Researcher: The surface this nanobody covers is a helical face of PTS lactose/cellobiose transporter subunit IIA from Bacillaceae, with hydrophobic side chains among polar and charged ones.

The target is: MNEVEKFRLILHGGDGRSCAVEAIAAAKHGDYSLAHQKLKESTDAILMAHQTQVCLLQKETEEVMNVSFLMLLAQNNLMKTLTVKNMAAEFVELYESSELHTGIDRKIYKNV

The starting nanobody, numbered sequentially along its chain, is: EVQLVESGGGLVQAGGSLRLSCVASGISIRYDVLAWYRQPPGNERDWVATIGSSRSSYADSVKGRFTVSRDNAKNTLYLQMNSLEPEDTATYYCWDLHNQIWGQGTLVTVSS

The two are predicted to dock like this:
């Protein structure tokens, strides 16, 4: 078992989740350019985690399956990251759409 | 309806080229990690390539010959296959990691 590769999977999964949370925060503060950039960074971190998972699964199959606790934790972390990232993308879209609507409401309110 | 639909498969002679397409409908793939897999006749499904926002990764057997790309405006994933070999004969599937969905596949046959 390559423990370094398993830690790398956890690390990349964590980076994907952190970038997704940062995208939400950026959108919440109206910085949609940063929000979309953070979503792109999250996507690439998730790619790195997936690539590590593919390599580890191939290696374990070739050496007789020995599913470790760390590998199960790493796979669970990746699944949670995918969920957070999917929700983050929806939140960014929601905040961006709400600013357009709020901007229209502010214009109407000022003219009353 | 959420689905992925592959196209572009066919019969090609060794050394030839093909370009596969995978069109997504019912979902946006803009921030998704996407992949190509292939299933040779009588064998298991093998990983081919993965693409994120600015990164791509390839199986050793296809490096330098295959190029994965995406066009987010068309909601489409591509696989350019050059210098095809008989060993590349398989049904090719696109896959969306985030939504956990597969396409129906497109058959590529490389004759010697």
């Amino acid at each position: 078992m390559n423990e370094v590769e398993k830690f790398r999977l956890i690390l990349h999964g964590g980076d994907g989740r952190s970038c997704a949370v940062e995208a939400i925060a950026a959108a919440k503060h109206g910085d949609y350019s940063l929000a979309h950039q953070k979503l792109k960074e999250s996507t690439d971190a998730i790619l790195m985690a997936h690539q590590t998972q593919v390599c580890l699964l191939q290696k374990e199959t070739e050496e007789v399956m020995n599913v470790s606790f760390l590998m199960l934790l790493a796979q669970n972390n990746l699944m949670k990251t995918l969920t957070v990232k999917n929700m983050a993308a929806e939140f960014v879209e929601l905040y961006e759409s709400s600013e357009l609507h709020t901007g229209i409401d502010r214009k109407i309110y000022k003219n009353v | 309806e959420v689905q992925l639909v592959e196209s572009g498969g066919g019969l090609v002679q060794a050394g030839g080229s093909l370009r596969l397409s995978c069109v997504a409908s019912g979902i946006s793939i803009r921030y998704d990690v996407l992949a190509w897999y292939r299933q040779p006749p009588g064998n298991e499904r093998d990983w081919v390539a993965t693409i994120g926002s600015s990164r791509s990764s390839y199986a050793d057997s296809v490096k330098g010959r295959f190029t994965v790309s995406r066009d987010n405006a068309k909601n489409t994933l591509y696989l350019q296959m050059n210098s095809l070999e008989p060993e590349d004969t398989a049904t090719y599937y696109c896959w969306d990691l985030h939504n956990q969905i597969w396409g129906q596949g497109t058959l590529v046959t490389v004759s010697s």

How does it sit?

Modeller: Every structure here, and every gain, loss or tie, is computed rather than measured. CDR1 lies near the target's His36 to Leu47, CDR2 along Lys40 to Gln51, and CDR3 over His50, Leu82, Lys85 and Asn86. This design is our initial reference.

Researcher: Is S57T, in CDR2, an improvement or a regression?

Modeller: Neither; predicted binding is on par. Like serine, threonine hydrogen-bonds to the target's Gln51 and rests against it, so the extra methyl seems to add little.

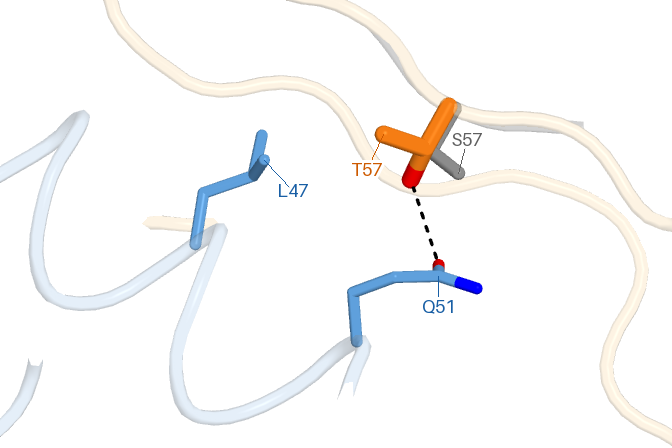
S57T near the target's Leu47 and Gln51, with the old side chain gray, the new one orange and target residues blue. The close-ups each come from a single predicted structure, whose polar contacts are dashed; a bond that most other predictions lack is treated as absent in the text.

Researcher: Does H98L, in CDR3, give better affinity than the reference?

Modeller: No, poorer predicted affinity. Histidine touches the target's Ile46, Leu82 and Lys85, and hydrogen-bonds to Asn86 through side chain and backbone. Leucine only leans on Leu82 and Asn86. A purely hydrophobic group probably suits this partly polar spot badly.

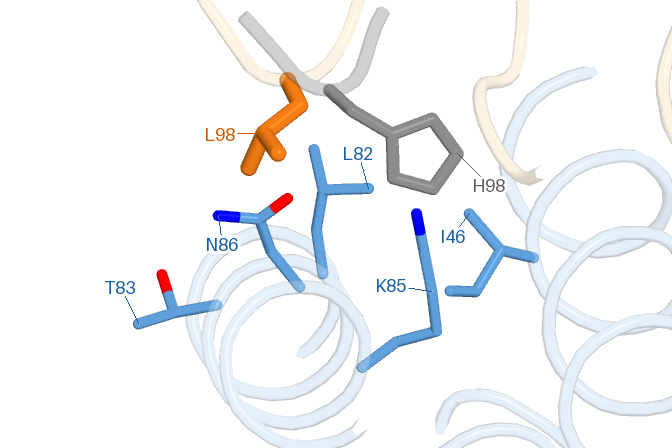
H98L with the target's Ile46, Leu82, Lys85 and Asn86.

Researcher: Does the CDR2 mutant R55Y show enhanced affinity?

Modeller: No, it is computed to be comparable. Arginine lies against the target's Asp44, Leu47 and Met48, and tyrosine keeps all but Met48. Arginine forms no salt bridge here, which may be why its charge is dispensable.

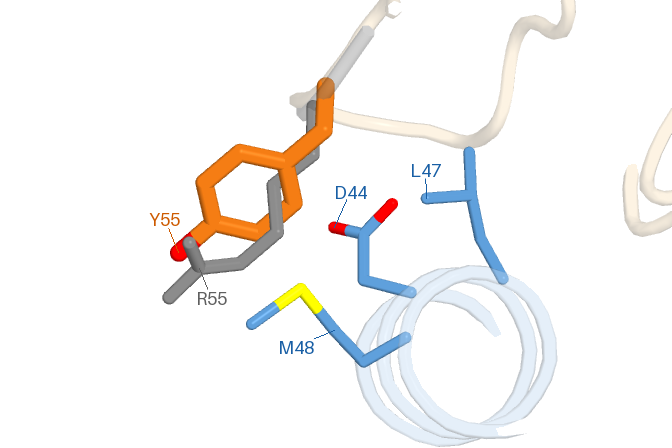
R55Y with the target's Asp44, Leu47 and Met48.

Researcher: Is Y31F, in CDR1, an upgrade?

Modeller: More of a sidegrade, by prediction. Removing the hydroxyl costs a hydrogen bond to the target's His36, but the ring still nestles against His36, Leu39 and Lys40, and the backbone still bonds to Thr43 and Lys85. The hydroxyl looks optional.

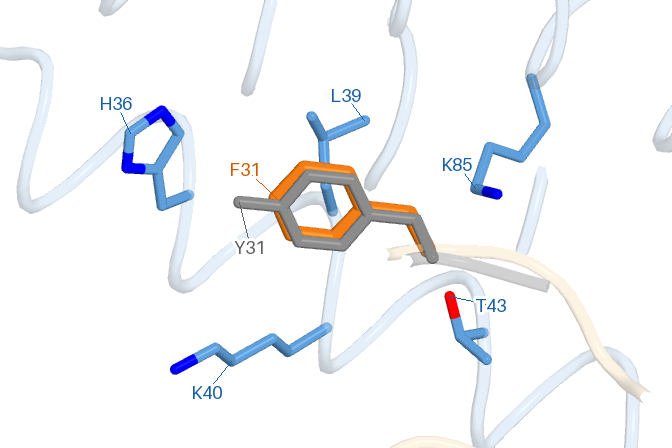
Y31F with the target's His36, Leu39, Lys40, Thr43 and Lys85.

Researcher: Would you expect S57N to loosen the hold?

Modeller: No, the modelled hold is unchanged. Asparagine stays against the target's Gln51 but loses serine's hydrogen bond to it, suggesting that bond is worth little.

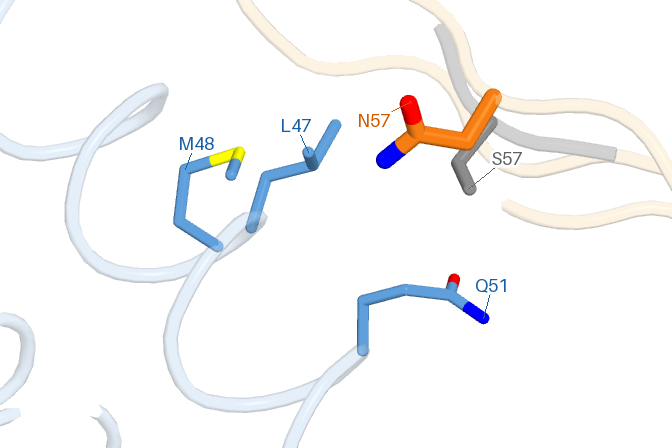
S57N with the target's Leu47, Met48 and Gln51.

Researcher: Would Y31N bind less well than the reference?

Modeller: Yes, it is predicted to bind less well. The backbone bonds survive, but the small polar side chain abandons the target's His36, Leu39 and Lys40. The binder's His98 also loses its Ile46 contact and backbone bond to Asn86. Since phenylalanine is tolerated, the missing nonpolar bulk is the likely cause.

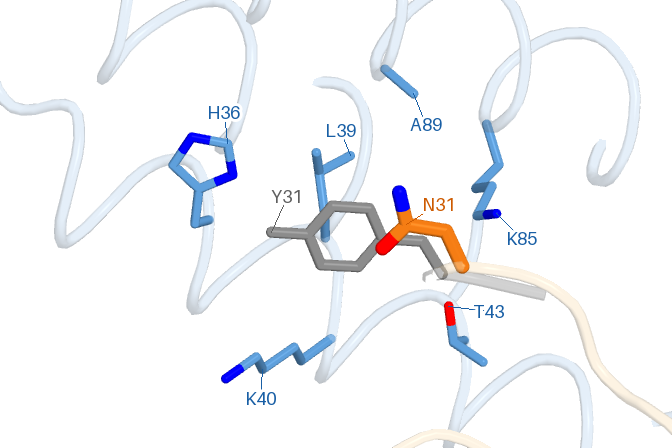
Y31N with the target's His36, Leu39, Lys40, Thr43 and Lys85.

Researcher: For binding, is S54K in CDR2 a step forward or back?

Modeller: Neither, in the predictions. Serine hydrogen-bonds to the target's Asp44 through both hydroxyl and backbone. Lysine keeps the backbone bond and forms no salt bridge, despite the opposite charge. The binder's Arg55 adds a backbone bond to Asp44, perhaps compensating.

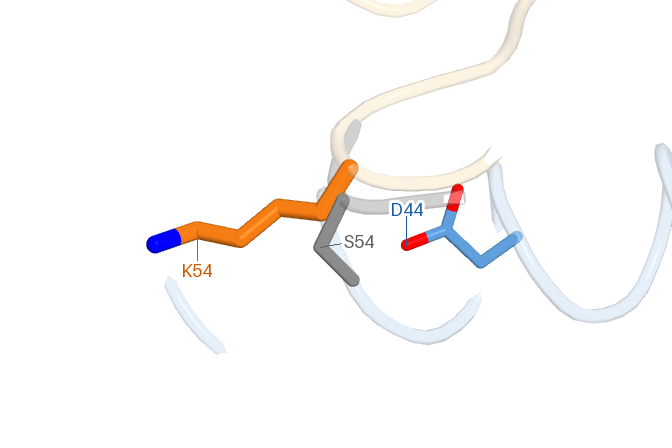
S54K with the target's Asp44.

Researcher: Does T50K, also in CDR2, improve affinity?

Modeller: No, predicted affinity is far poorer. Threonine sits against the target's Leu47, while the lysine mutant cannot be placed reliably, so I have no new contacts to read. Burying a charge beside that leucine would plausibly be costly.

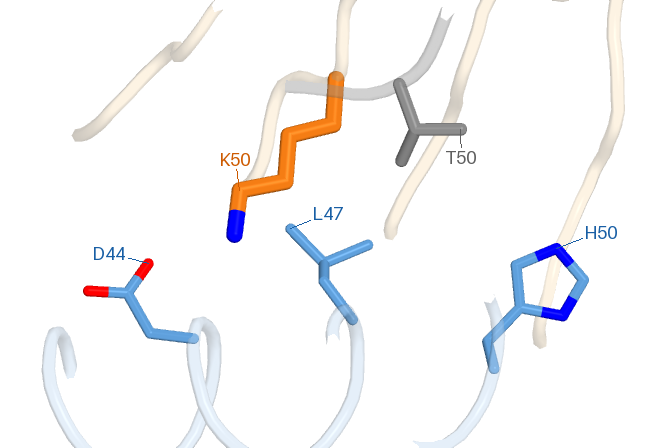
T50K with the target's Asp44, Leu47 and His50.

Researcher: Is affinity enhanced by L97R, in CDR3?

Modeller: No, computed affinity is greatly diminished. Leucine fits against the target's His50 and Leu82, and with arginine no trustworthy binding arrangement emerges. A long, charged side chain probably fits this largely hydrophobic spot poorly.

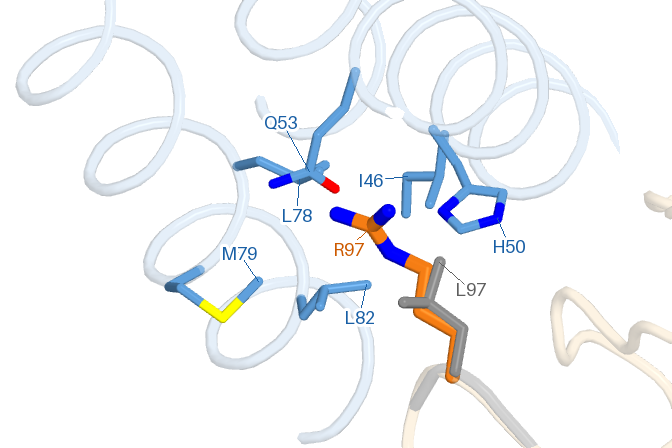
L97R laid onto the earlier design's pose, with the target's Ile46, His50, Leu78, Met79 and Leu82.

Researcher: Does S53K, in CDR2, count as an upgrade?

Modeller: No, a large predicted downgrade. Serine tucks against the target's Lys40 and Thr43, its backbone bonded to Asp44. The mutant's placement is uncertain, so I can only infer that lysine crowds the site or is repelled by Lys40.

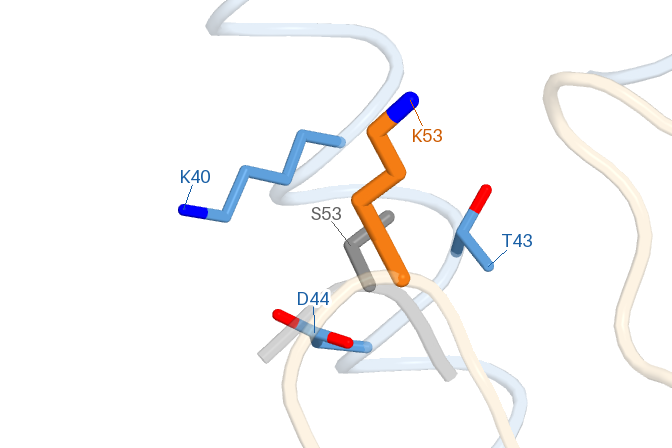
S53K with the target's Lys40, Thr43 and Asp44.

Researcher: Should G52A, next door, loosen the binder's grip?

Modeller: Yes, the modelled grip loosens greatly. Glycine only grazes the target's Thr43, Asp44 and Leu47, and the alanine mutant has no dependable pose. There may be no room for a methyl, or the loop may need a backbone shape that favors glycine.

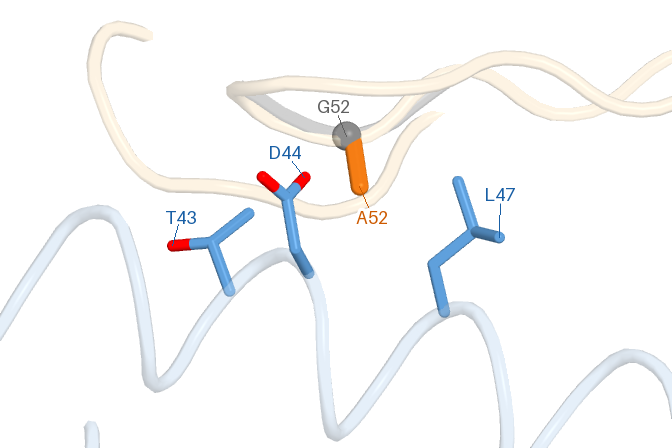
G52A laid onto the earlier design's pose, with the target's Thr43, Asp44 and Leu47.

Researcher: Would T50W bind the target less well?

Modeller: No, it is expected to bind about as well. Tryptophan keeps the target's Leu47 and reaches His50, while the binder's Trp47 and Ser57 lose packing with Gln51, and Arg55 with Leu47. These changes may cancel. Size alone therefore seems unlikely to explain the lysine result here.

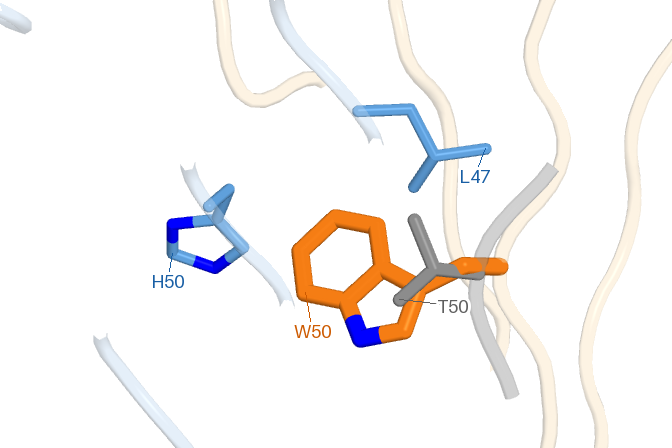
T50W with the target's Leu47 and His50.

Researcher: Is H98D an improvement or a regression?

Modeller: A predicted improvement, and it becomes the reference. Aspartate gives up histidine's contact with the target's Ile46 and its side-chain bond to Asn86, but keeps Leu82 and the backbone bond to Asn86. It also forms a salt bridge with Lys85. That charge pairing, which leucine cannot offer, probably drives the gain.

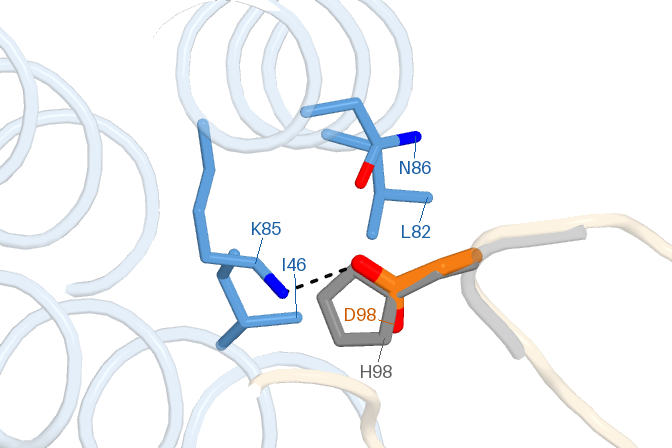
H98D with the target's Ile46, Leu82, Lys85 and Asn86.

Researcher: From there, does D98Y give better affinity?

Modeller: No, far poorer predicted affinity. Tyrosine rests on the target's Leu82 and Asn86, but the salt bridge to Lys85 and the backbone bond to Asn86 disappear. As with leucine, packing apparently cannot replace the polar interactions. Asp98 stays.

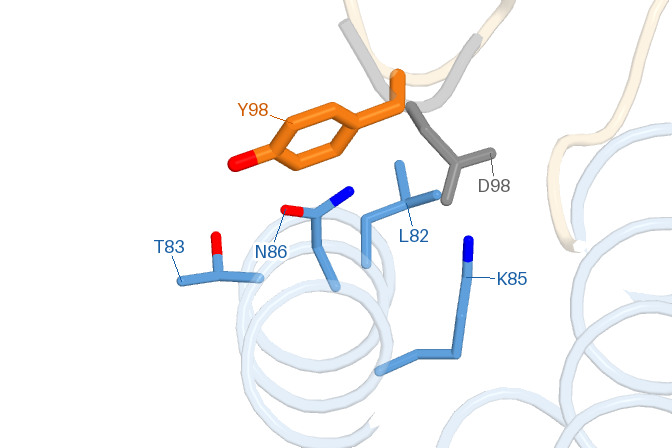
D98Y with the target's Leu82, Lys85 and Asn86.

Researcher: Does Y31L show enhanced affinity over the reference?

Modeller: No, comparable in the model. Leucine lets go of the target's His36 and Lys40 but keeps Leu39 and the backbone bonds, while the binder's Thr50 gains a hydrogen bond and packing with His50. Set beside phenylalanine and asparagine, this suggests that covering Leu39 matters more than having a ring.

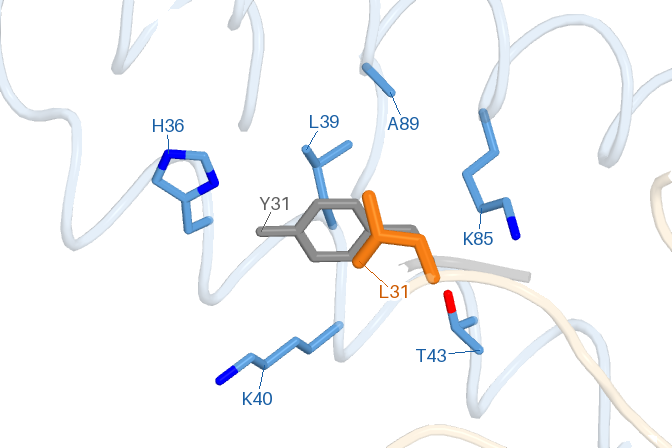
Y31L with the target's His36, Leu39, Lys40, Thr43 and Lys85.

Researcher: Is S57A an upgrade?

Modeller: Yes, a predicted upgrade, and the new reference, with Asp98 retained. In the Asp98 design, Ser57 touches the target's Gln51 without a hydrogen bond, and alanine keeps that contact. The binder's Trp47 and Thr50 now meet the target's His50, with Thr50 also hydrogen-bonding to it. Shedding a hydroxyl with no target partner may help, but the contacts don't settle the cause, since Y31L gains the same Thr50 interactions without improving.

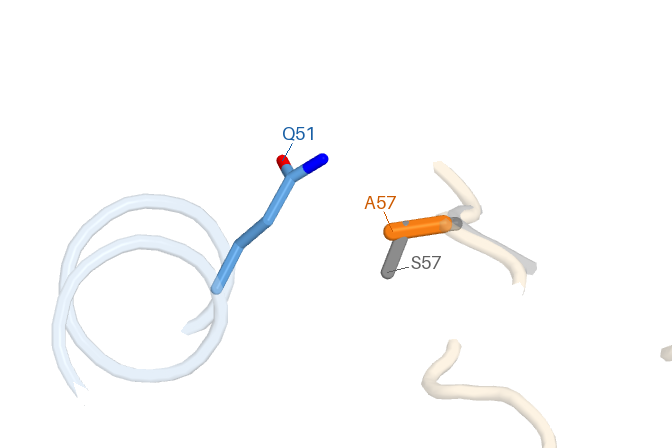
S57A with the target's Gln51.

Researcher: Would you expect L97W to loosen the hold?

Modeller: Yes, the predicted hold is far looser. Tryptophan keeps the target's His50 and Leu82 and adds Ile46 and Leu78. However, the binder's Val33 loses Thr43 and Leu47, and its Tyr37 loses a hydrogen bond to His50. The large ring seems to gain its own contacts by pushing other residues off the target.

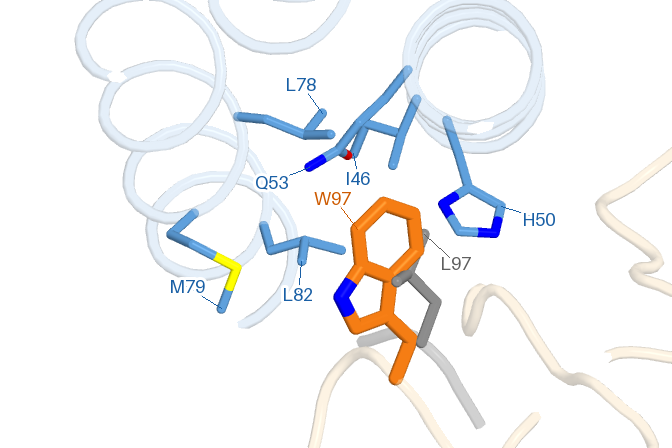
L97W with the target's Ile46, His50, Leu78 and Leu82.

Researcher: Which design comes out best overall?

Modeller: The one carrying H98D and S57A. It is predicted to bind far better than the start, with moderate confidence in the modelled interface.

Its sequence is: EVQLVESGGGLVQAGGSLRLSCVASGISIRYDVLAWYRQPPGNERDWVATIGSSRSAYADSVKGRFTVSRDNAKNTLYLQMNSLEPEDTATYYCWDLDNQIWGQGTLVTVSS

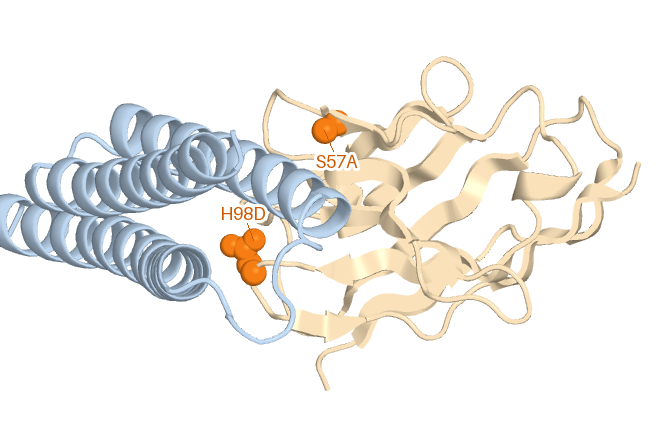
The whole final complex, with the target pale blue, the binder pale orange and the side chains that differ from the start as orange spheres.

Researcher: So what does this target want from a binder?

Modeller: The predictions favor aspartate at binder position 98, paired with the target's Lys85, and leucine at 97, against His50 and Leu82. Position 31 needs nonpolar bulk over Leu39, from tyrosine, phenylalanine or leucine. In CDR2 they favor keeping things small: Gly52 and Ser53 near the target's Thr43 and Asp44, and Ala57 beside Gln51. Position 50 accepts uncharged threonine or tryptophan against Leu47, while 54 and 55 tolerate the swaps tried. The binder's Val33, Tyr37 and Trp47 also contact the target, though no swap tests them.

They disfavor lysine at 50 or 53, even a methyl at 52, asparagine at 31, arginine or tryptophan at 97, and leucine or tyrosine at 98. A larger side chain that touches more of this surface can still be a predicted loss if it displaces its neighbors.